User: How does a nanobody grip a site crowded with glutamates and other polar side chains, when burying them means replacing the hydrogen bonds they make with water? The target is a PemK-like protein from Natronococcus.

Target sequence: MNEPFPRGAVVVSGDLVGSRSKRPFVLISTEAHPFYGEEYTAIPLTTTSRSAAFELTETRFREGGLPRRSYALPWNIATLKHEGVSTHAGTLTQEATETLVEQAIGYLREDPP

Starting nanobody: QVQLVESGGGLVQAGGSLRLSCAASGYTSSLLSMGWYRQAPGKERELVAGIFFRSGITYYADSVKGRFTISRDNAKNTVYLQMNSLKPEDTAVYYCAALDRHNLNYRYWGQGTQVTVSS

Folding the sequences together gives this model.
Amino acid sequence: MNEPFPRGAVVVSGDLVGSRSKRPFVLISTEAHPFYGEEYTAIPLTTTSRSAAFELTETRFREGGLPRRSYALPWNIATLKHEGVSTHAGTLTQEATETLVEQAIGYLREDPP
Amino acid sequence: QVQLVESGGGLVQAGGSLRLSCAASGYTSSLLSMGWYRQAPGKERELVAGIFFRSGITYYADSVKGRFTISRDNAKNTVYLQMNSLKPEDTAVYYCAALDRHNLNYRYWGQGTQVTVSS
């Protein structure tokens, strides 16, 4: 298997099948993913500011970045194929990645009684 | 809305230990995480350690791994930073920080507590 992108990588990729447009995503899956290295669980980015979106400031990157201020959408979860990734634009810090994942889990998991 | 109060700073010899505390008050029911940052004179504020409230996952700066431990008192909204094997390079003002899940783009800060490690 080729080298997987690291968790927290910000990549430009097409969505699953049939998309010709590419857009940025943050990779959030771990080595526990059943198709690790071939597929990733990811969160899309947008340049549109929204109140619940996770702003990717320069301090939230440990390397690289994006040309425009971008926001991760933690309620929006997608699957990407490794072969669909065209660019590794940067990588978030561990803190930023975990914050994004914790928020995403909060949208999926019910509060305990 | 959230107030953070640090304590436990002071002067310590190299190789010694300190334990910092940070108590959160106000509207704390939706806190996502708390953690510690530090700032030495002439340097930028840098992450030291943090803990996520739902999962309990902890994270650390490489420079402190194995020496510092973050923990949380679940009965109180208080986090602790146990600092062992202290070095002169650890000298800094230590700030408690918190994130609320309703606004991930605003970090709450305490006023800071001085830690000085003499050689």
């Amino acid at each position: 298997m080729n080298e997987p992108f690291p968790r927290g990588a910000v990549v430009v990729s097409g969505d699953l099948v049939g998309s010709r447009s590419k857009r940025p995503f943050v990779l959030i899956s771990t080595e526990a993913h059943p198709f690790y290295g071939e597929e990733y669980t990811a969160i899309p980015l947008t340049t549109t500011s929204r109140s619940a979106a996770f702003e990717l400031t320069e301090t939230r990157f440990r390397e690289g970045g994006l040309p425009r201020r971008s926001y991760a959408l933690p309620w929006n979860i997608a699957t990407l194929k490794h072969e669909g990734v065209s660019t590794h634009a940067g990588t978030l810090t561990q803190e930023a990645t975990e914050t994004l994942v914790e928020q995403a889990i909060g949208y999926l998991r019910e509060d305990p009684p | 809305q959230v107030q953070l109060v640090e304590s436990g700073g002071g002067l310590v010899q190299a190789g010694g230990s300190l334990r910092l505390s940070c108590a959160a008050s106000g509207y704390t029911s939706s806190l996502l995480s708390m953690g510690w940052y530090r700032q030495a004179p002439g340097k930028e504020r840098e992450l030291v350690a943090g803990i996520f409230f739902r999962s309990g996952i902890t994270y650390y700066a490489d420079s402190v791994k194995g020496r510092f431990t973050i923990s949380r008192d679940n009965a109180k909204n208080t986090v602790y930073l146990q600092m062992n094997s202290l070095k002169p390079e650890d000298t800094a003002v230590y700030y408690c920080a918190a994130l609320d899940r309703h606004n991930l783009n605003y970090r709450y800060w305490g006023q800071g507590t001085q830690v000085t490690v003499s050689s």

Model: In general, it must offer the polar groups new partners while covering the nonpolar surface between them. Every structure and binding outcome here is predicted rather than measured. Residues are numbered sequentially along each chain, not by an antibody scheme.

User: I need a binder at least as good as the starting one. Does Y59N/L104D clear that bar?

Model: No, it is predicted to fall far short. At the start, Tyr59 in the binder's CDR2 rests against target Glu95. Leu104 in CDR3 lies against target Phe54 and Gln103, and its backbone hydrogen-bonds to target Arg60. With both changes, no reliable complex emerges. Placing a carboxylate beside a phenyl ring is plausibly costly, but neither change is tested alone. The start remains the working design.

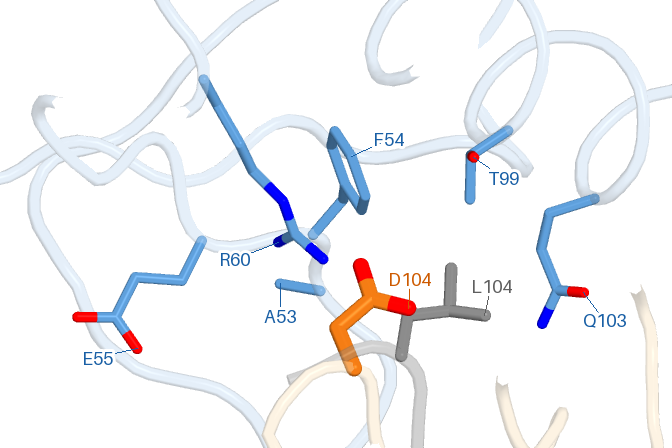
L104D overlaid on the earlier pose near target Phe54, Arg60 and Gln103, with the old side chain gray, the new one orange and target residues blue. Here and below, any dashes link polar atoms that lie close in one sampled model; some don't hold up in repeat predictions, and the text doesn't count them.

User: Give me a call on F52W/Y59F: keep, cut, or indifferent?

Model: Cut; predicted binding is far worse. In CDR2, Phe52 lies across target Glu98, Thr99 and Glu102, while Tyr59 meets target Glu95. The new design cannot be placed with confidence. Tryptophan may be too bulky against this helix, though the loss of the tyrosine hydroxyl could also matter.

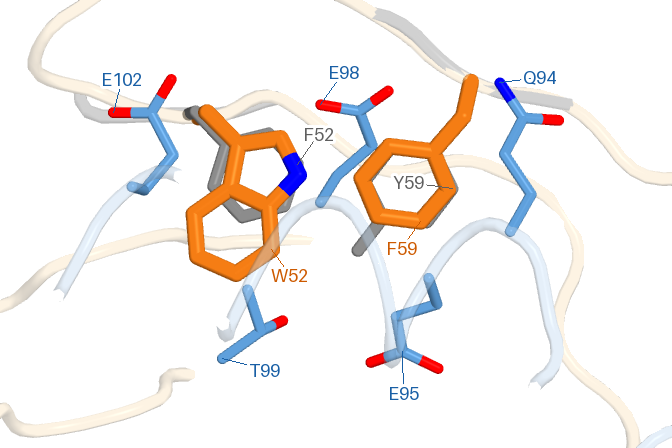
F52W/Y59F overlaid on the earlier pose, beside target Glu95, Glu98, Thr99 and Glu102.

User: Would L104I hurt how this binder sticks to the target?

Model: No, it is actually predicted to help. Ile104 keeps leucine's contacts with target Phe54 and Gln103 and the backbone bond to Arg60, and it also reaches target Thr99. Branching nearer the backbone seems to fit this patch better without giving up nonpolar character. Elsewhere, binder Arg54 gains a salt bridge to target Glu102. This becomes the working design.

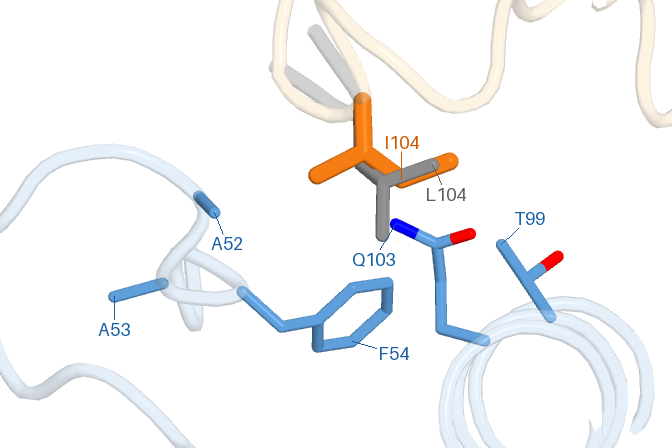
L104I beside target Phe54, Thr99 and Gln103.

User: How does I57V change affinity for the target?

Model: Predicted affinity is about unchanged. Ile57 in CDR2 only grazes target Glu98, and the shorter valine makes no lasting contact, so there seems little to lose. Binder Arg54 moves its salt bridge from target Glu102 to Asp111 and leaves Ile105. The working design keeps Ile57.

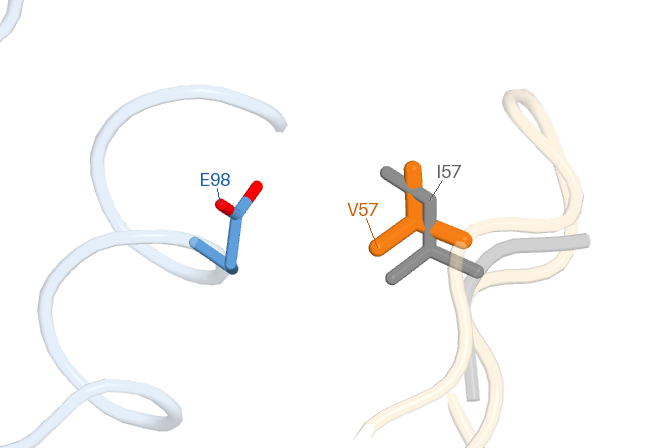
I57V beside target Glu98.

User: After R101T/N105L, how well does this binder bind?

Model: Far less well, by prediction. Both positions are in CDR3. Arg101 hydrogen-bonds to target Gln103, while Asn105 bonds to target Arg60 and the backbone of Ala53 and Glu55. No dependable binding arrangement remains after the changes. Leucine's side chain cannot make the amide's hydrogen bonds, a likely cost, although Thr101 may contribute.

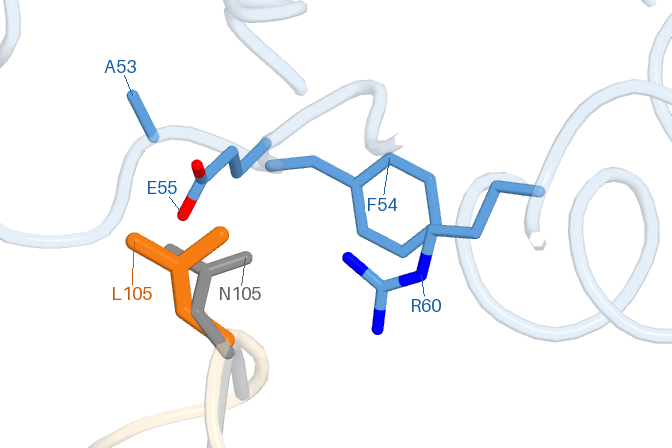
N105L overlaid on the earlier pose, near target Ala53, Glu55 and Arg60.

User: Is L32V/R54Y at least as good as the working design?

Model: Yes, and it is predicted to surpass it. In CDR1, Val32 keeps leucine's contact with target Glu102 but gives up Thr99. In CDR2, Arg54 pairs with target Glu102 and touches Ile105, but sits near the target's positively charged Arg109. Tyr54 instead spreads over target Glu102, Ile105, Gly106, Arg109, Pro112 and Pro113 and hydrogen-bonds to the backbone of Asp111.

The backbones of binder Phe53, Tyr54 and Ser55 now bond to target Glu102, and Phe53 meets target Pro113. A broad, neutral ring plausibly suits this spot better than a positive charge, though the gain belongs to the pair. Both changes join L104I in the working design.

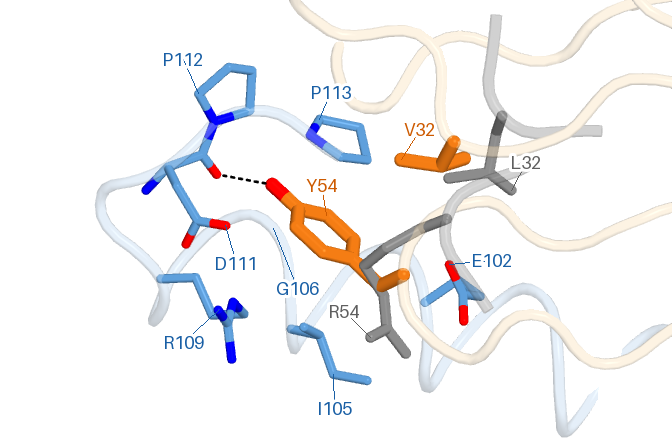
L32V/R54Y with target Glu102, Ile105, Arg109, Asp111 and Pro113.

User: Keep, cut, or indifferent on F53A/Y54P?

Model: Cut; modelled binding worsens sharply. The changes remove the CDR2 rings that cover the target's C-terminal end, and no trustworthy pose results. Proline also lacks a backbone NH and restricts the loop, so it may disrupt the bonds to target Glu102.

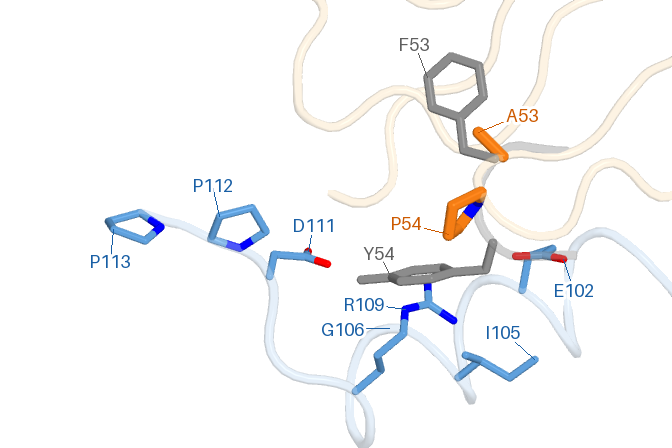
F53A/Y54P with target Glu102, Ile105, Pro112 and Pro113.

User: Would L31I/I104A hurt binding?

Model: Yes, it is predicted to hurt. Position 31 in CDR1 just brushes target Pro113 with either side chain. Ala104 keeps the backbone bond to target Arg60 and the contact with Gln103, but no longer reaches Phe54 or Thr99. Binder Arg101 also stops leaning on target Gln103, while binder His102 gains a backbone bond to target Ala52. Lost nonpolar coverage is the likeliest cause, and neither change is kept.

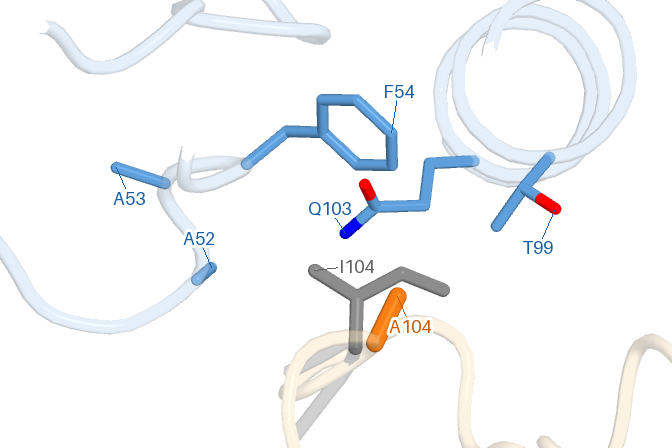
I104A beside target Phe54, Thr99 and Gln103.

User: What does L31N/V32I do to affinity?

Model: It is expected to lower it greatly. Binder Leu31's light touch on target Pro113 and Val32's contact with target Glu102 both disappear, and the nanobody shifts. Its Phe53 leaves target Pro113, and its Tyr54 loses target Arg109 and Asp111. These CDR1 residues may help position CDR2, since their own modest contacts hardly explain so large a drop.

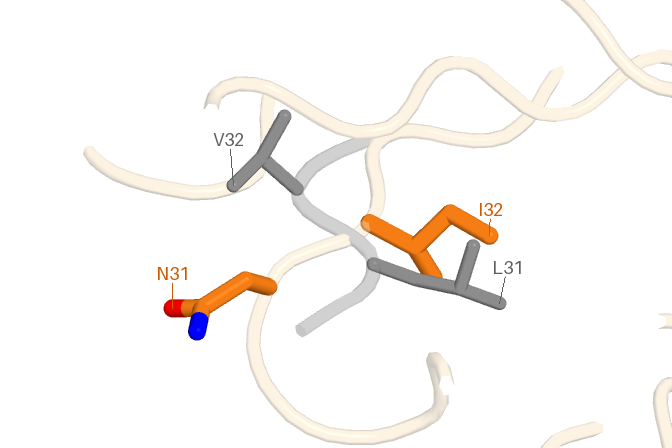
L31N/V32I with the old binder overlaid on the new pose and no target residue close enough to draw.

User: How well does it bind after L31D/Y59F?

Model: Less well than the working design, the prediction says. Binder Phe59 extends tyrosine's contact with target Glu95 to Gln94 and Glu98, while Asp31 loses the faint contact with target Pro113. Binder Phe53 loses target Glu102 and Pro113, and Tyr54 loses its bond to target Asp111. Adding a carboxylate near an acidic target may unsettle CDR2, but the two effects cannot be separated.

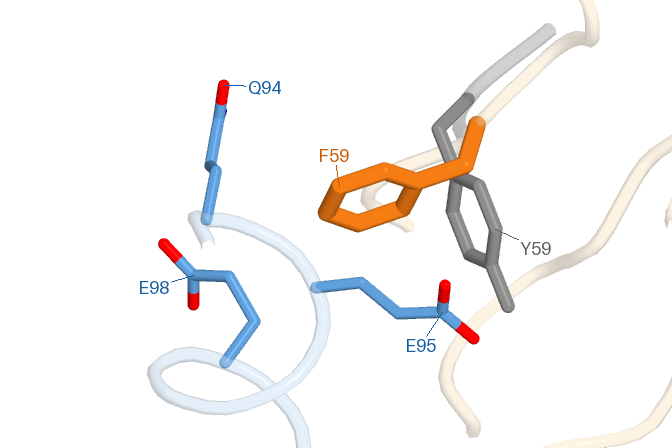
Y59F beside target Gln94, Glu95 and Glu98.

User: Does L31Y/S55R clear the bar set by the working design?

Model: No, its computed binding falls short. Tyr31, like leucine, only skims target Pro113. In CDR2, Arg55 replaces serine's side-chain hydrogen bond to target Glu102 with salt bridges to Glu98 and Glu102, and lies along target Val101 and Ile105. However, it also approaches target Arg7. Binder Tyr54 loses target Asp111 and Pro112, and binder Arg101 loses a backbone bond to target Tyr107. Repulsion and these disturbances may outweigh the new salt bridges.

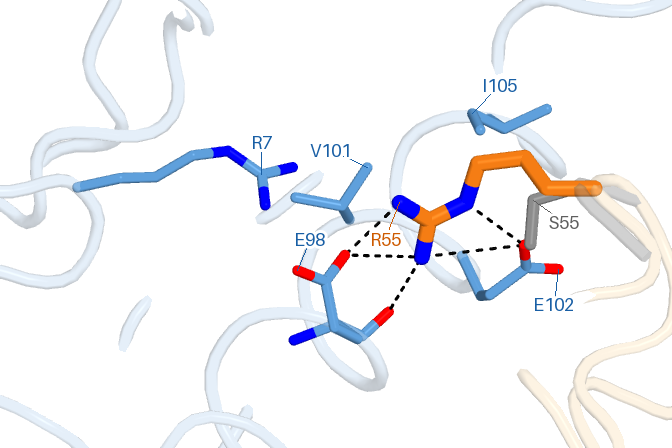
S55R with target Arg7, Glu98, Val101, Glu102 and Ile105.

User: What is your call on Y59M/R101K?

Model: Keep; predicted binding improves. Binder Met59 lies along target Gln94, Glu95 and Glu98, where tyrosine meets only Glu95. Binder Lys101 retains arginine's backbone bonds to target Gln103 and Tyr107 and its contact with Gly106 and Tyr107. It stops resting on Gln103 but adds a hydrogen bond to the backbone of Gly106. Flexible methionine may follow the carbon stems of the polar side chains, and lysine may suit an exposed carbonyl at the helix end. Either could account for the gain, and both enter the working design.

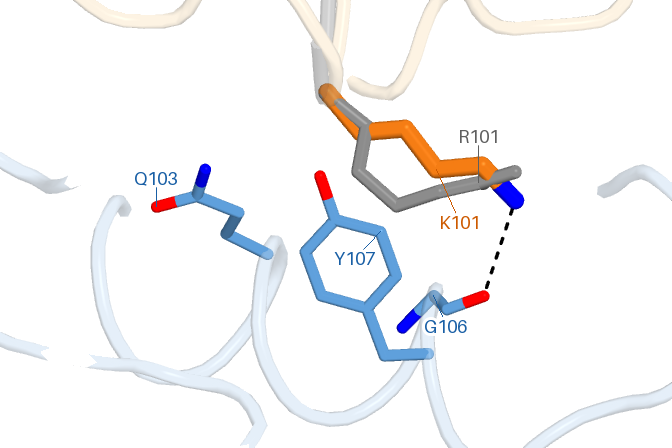
R101K beside target Gln103, Gly106 and Tyr107.

User: Would N105Y hurt its hold on the target?

Model: Yes, it is predicted to hurt badly. Binder Asn105 links target Arg60 with the backbone of Ala53 and Glu55, and with tyrosine there is no convincing complex. Since this is a lone change, position 105 is responsible. A large ring probably cannot fit where the compact amide makes its bonds.

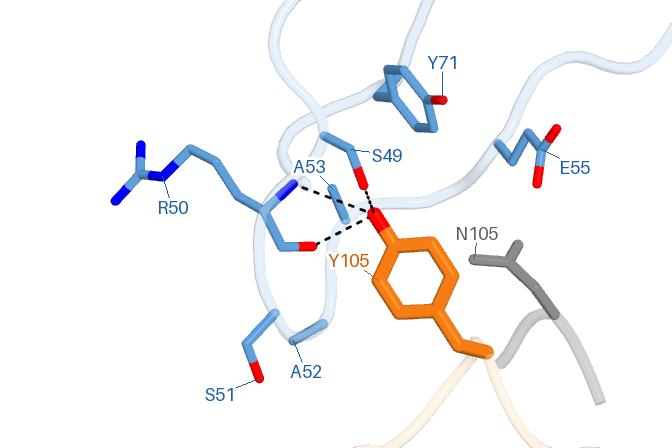
N105Y with target Arg50, Ala53, Glu55 and Tyr71.

User: How does Y54T/S55E change affinity?

Model: Predicted affinity drops steeply. The design has no well-defined pose, so its new contacts are unknown. Threonine is probably too small to cover Tyr54's patch from target Glu102 to Pro113. Binder Glu55 would also put a negative charge where serine hydrogen-bonds to target Glu102.

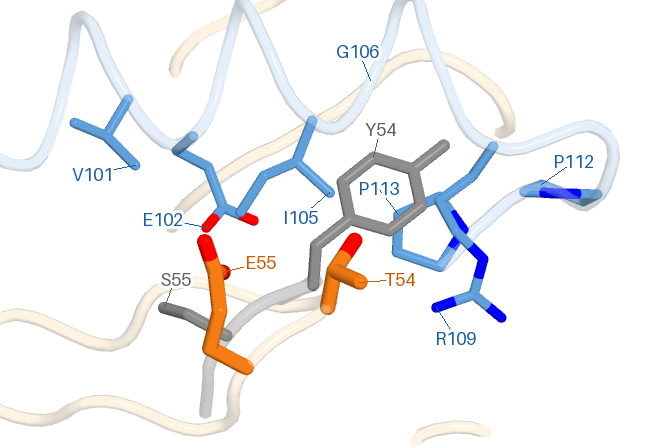
Y54T/S55E overlaid on the earlier pose, near target Glu102, Ile105, Arg109 and Pro113.

User: After Y54S/N105D, how well does it bind?

Model: It is expected to bind far less well. Its placement on the target is uncertain. Ser54 lacks the ring that covers target Ile105 through Pro113. Asp105 keeps asparagine's shape but cannot donate side-chain hydrogen bonds to the target backbone, and it would sit beside target Glu55. Either change might be enough.

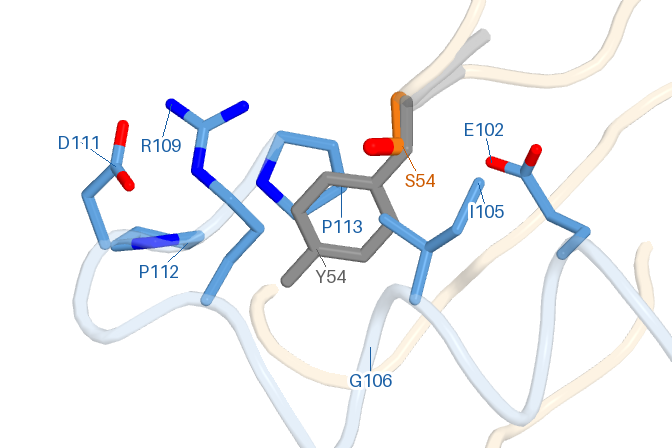
Y54S overlaid on the earlier pose, near target Glu102, Ile105, Asp111 and Pro113.

User: Does Y54S alone at least match the working design?

Model: No, it falls far short in the prediction. Serine holds none of tyrosine's contacts steadily, the nanobody shifts, and both its Phe53 and its framework Arg72 lose target Pro113. This suggests that the ring anchors this end of the interface. It also means the previous design cannot show what N105D does alone.

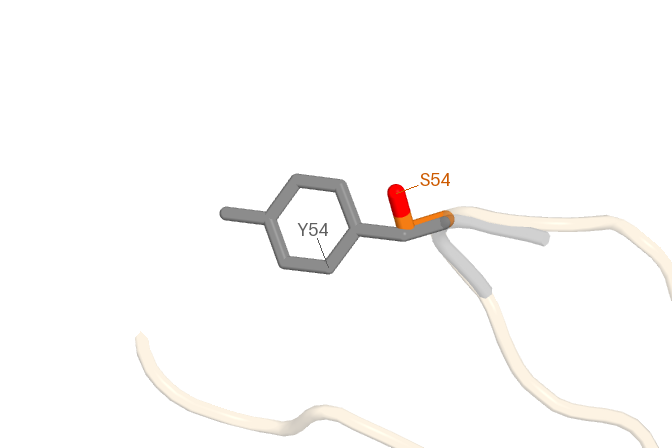
Y54S with the old binder overlaid on the new pose and no target residue near enough to draw.

User: Keep, cut, or indifferent on N105S?

Model: Cut; computed binding worsens. Ser105 only brushes target Ala53 and Glu55, without asparagine's hydrogen bonds. Binder Ile104 also loses its backbone bond to target Arg60, and binder Arg107 its salt bridge to target Glu95. Serine is polar but apparently too short, although it costs less than tyrosine does here.

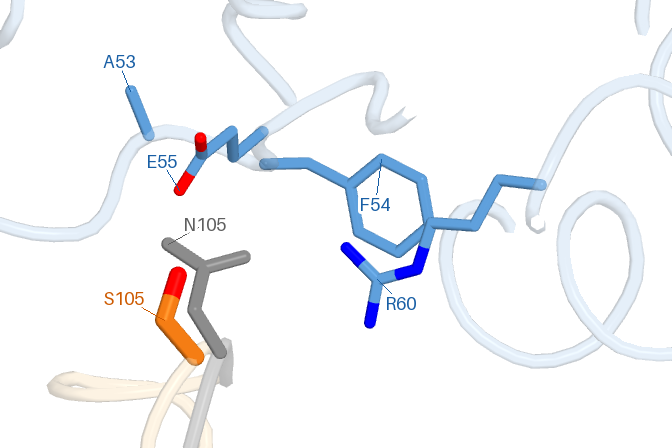
N105S beside target Ala53, Phe54, Glu55 and Arg60.

User: Which design is best overall?

Model: The one carrying L32V/R54Y/Y59M/R101K/L104I. It is predicted to bind far better than the start, with a confidently modelled interface.

Its sequence: QVQLVESGGGLVQAGGSLRLSCAASGYTSSLVSMGWYRQAPGKERELVAGIFFYSGITMYADSVKGRFTISRDNAKNTVYLQMNSLKPEDTAVYYCAALDKHNINYRYWGQGTQVTVSS

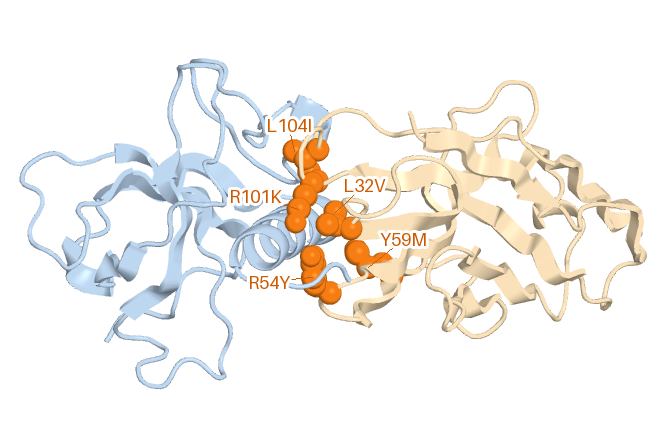
The whole final complex, with the target pale blue, the binder pale orange and the side chains that differ from the start as orange spheres.

User: What does this target want from a binder?

Model: The predictions favor an interface carried by CDR2 and CDR3. The clearest evidence, from lone changes, supports a broad tyrosine ring at binder position 54 against the target's C-terminal end, a branched nonpolar isoleucine at 104 against target Phe54 and Thr99, and a compact asparagine at 105 to bond with the target's loop backbone and Arg60.

Around target Glu102, the favored design places Val32, Phe52, a small Ser55 and the backbone of residues 53 to 55. Flexible Met59 and Lys101 are supported as a pair, and binder Arg107 supplies a countercharge for target Glu95.

The predictions argue against serine at 54 and against either a bulky ring or a shorter side chain at 105. Less certainly, because the changes come in pairs, they disfavor small or acidic residues at 104, charged ones at 55, tryptophan at 52 and replacing Leu31. Overall, they favor close shape fit and well-placed hydrogen bonds over simply adding positive charge to face an acidic surface.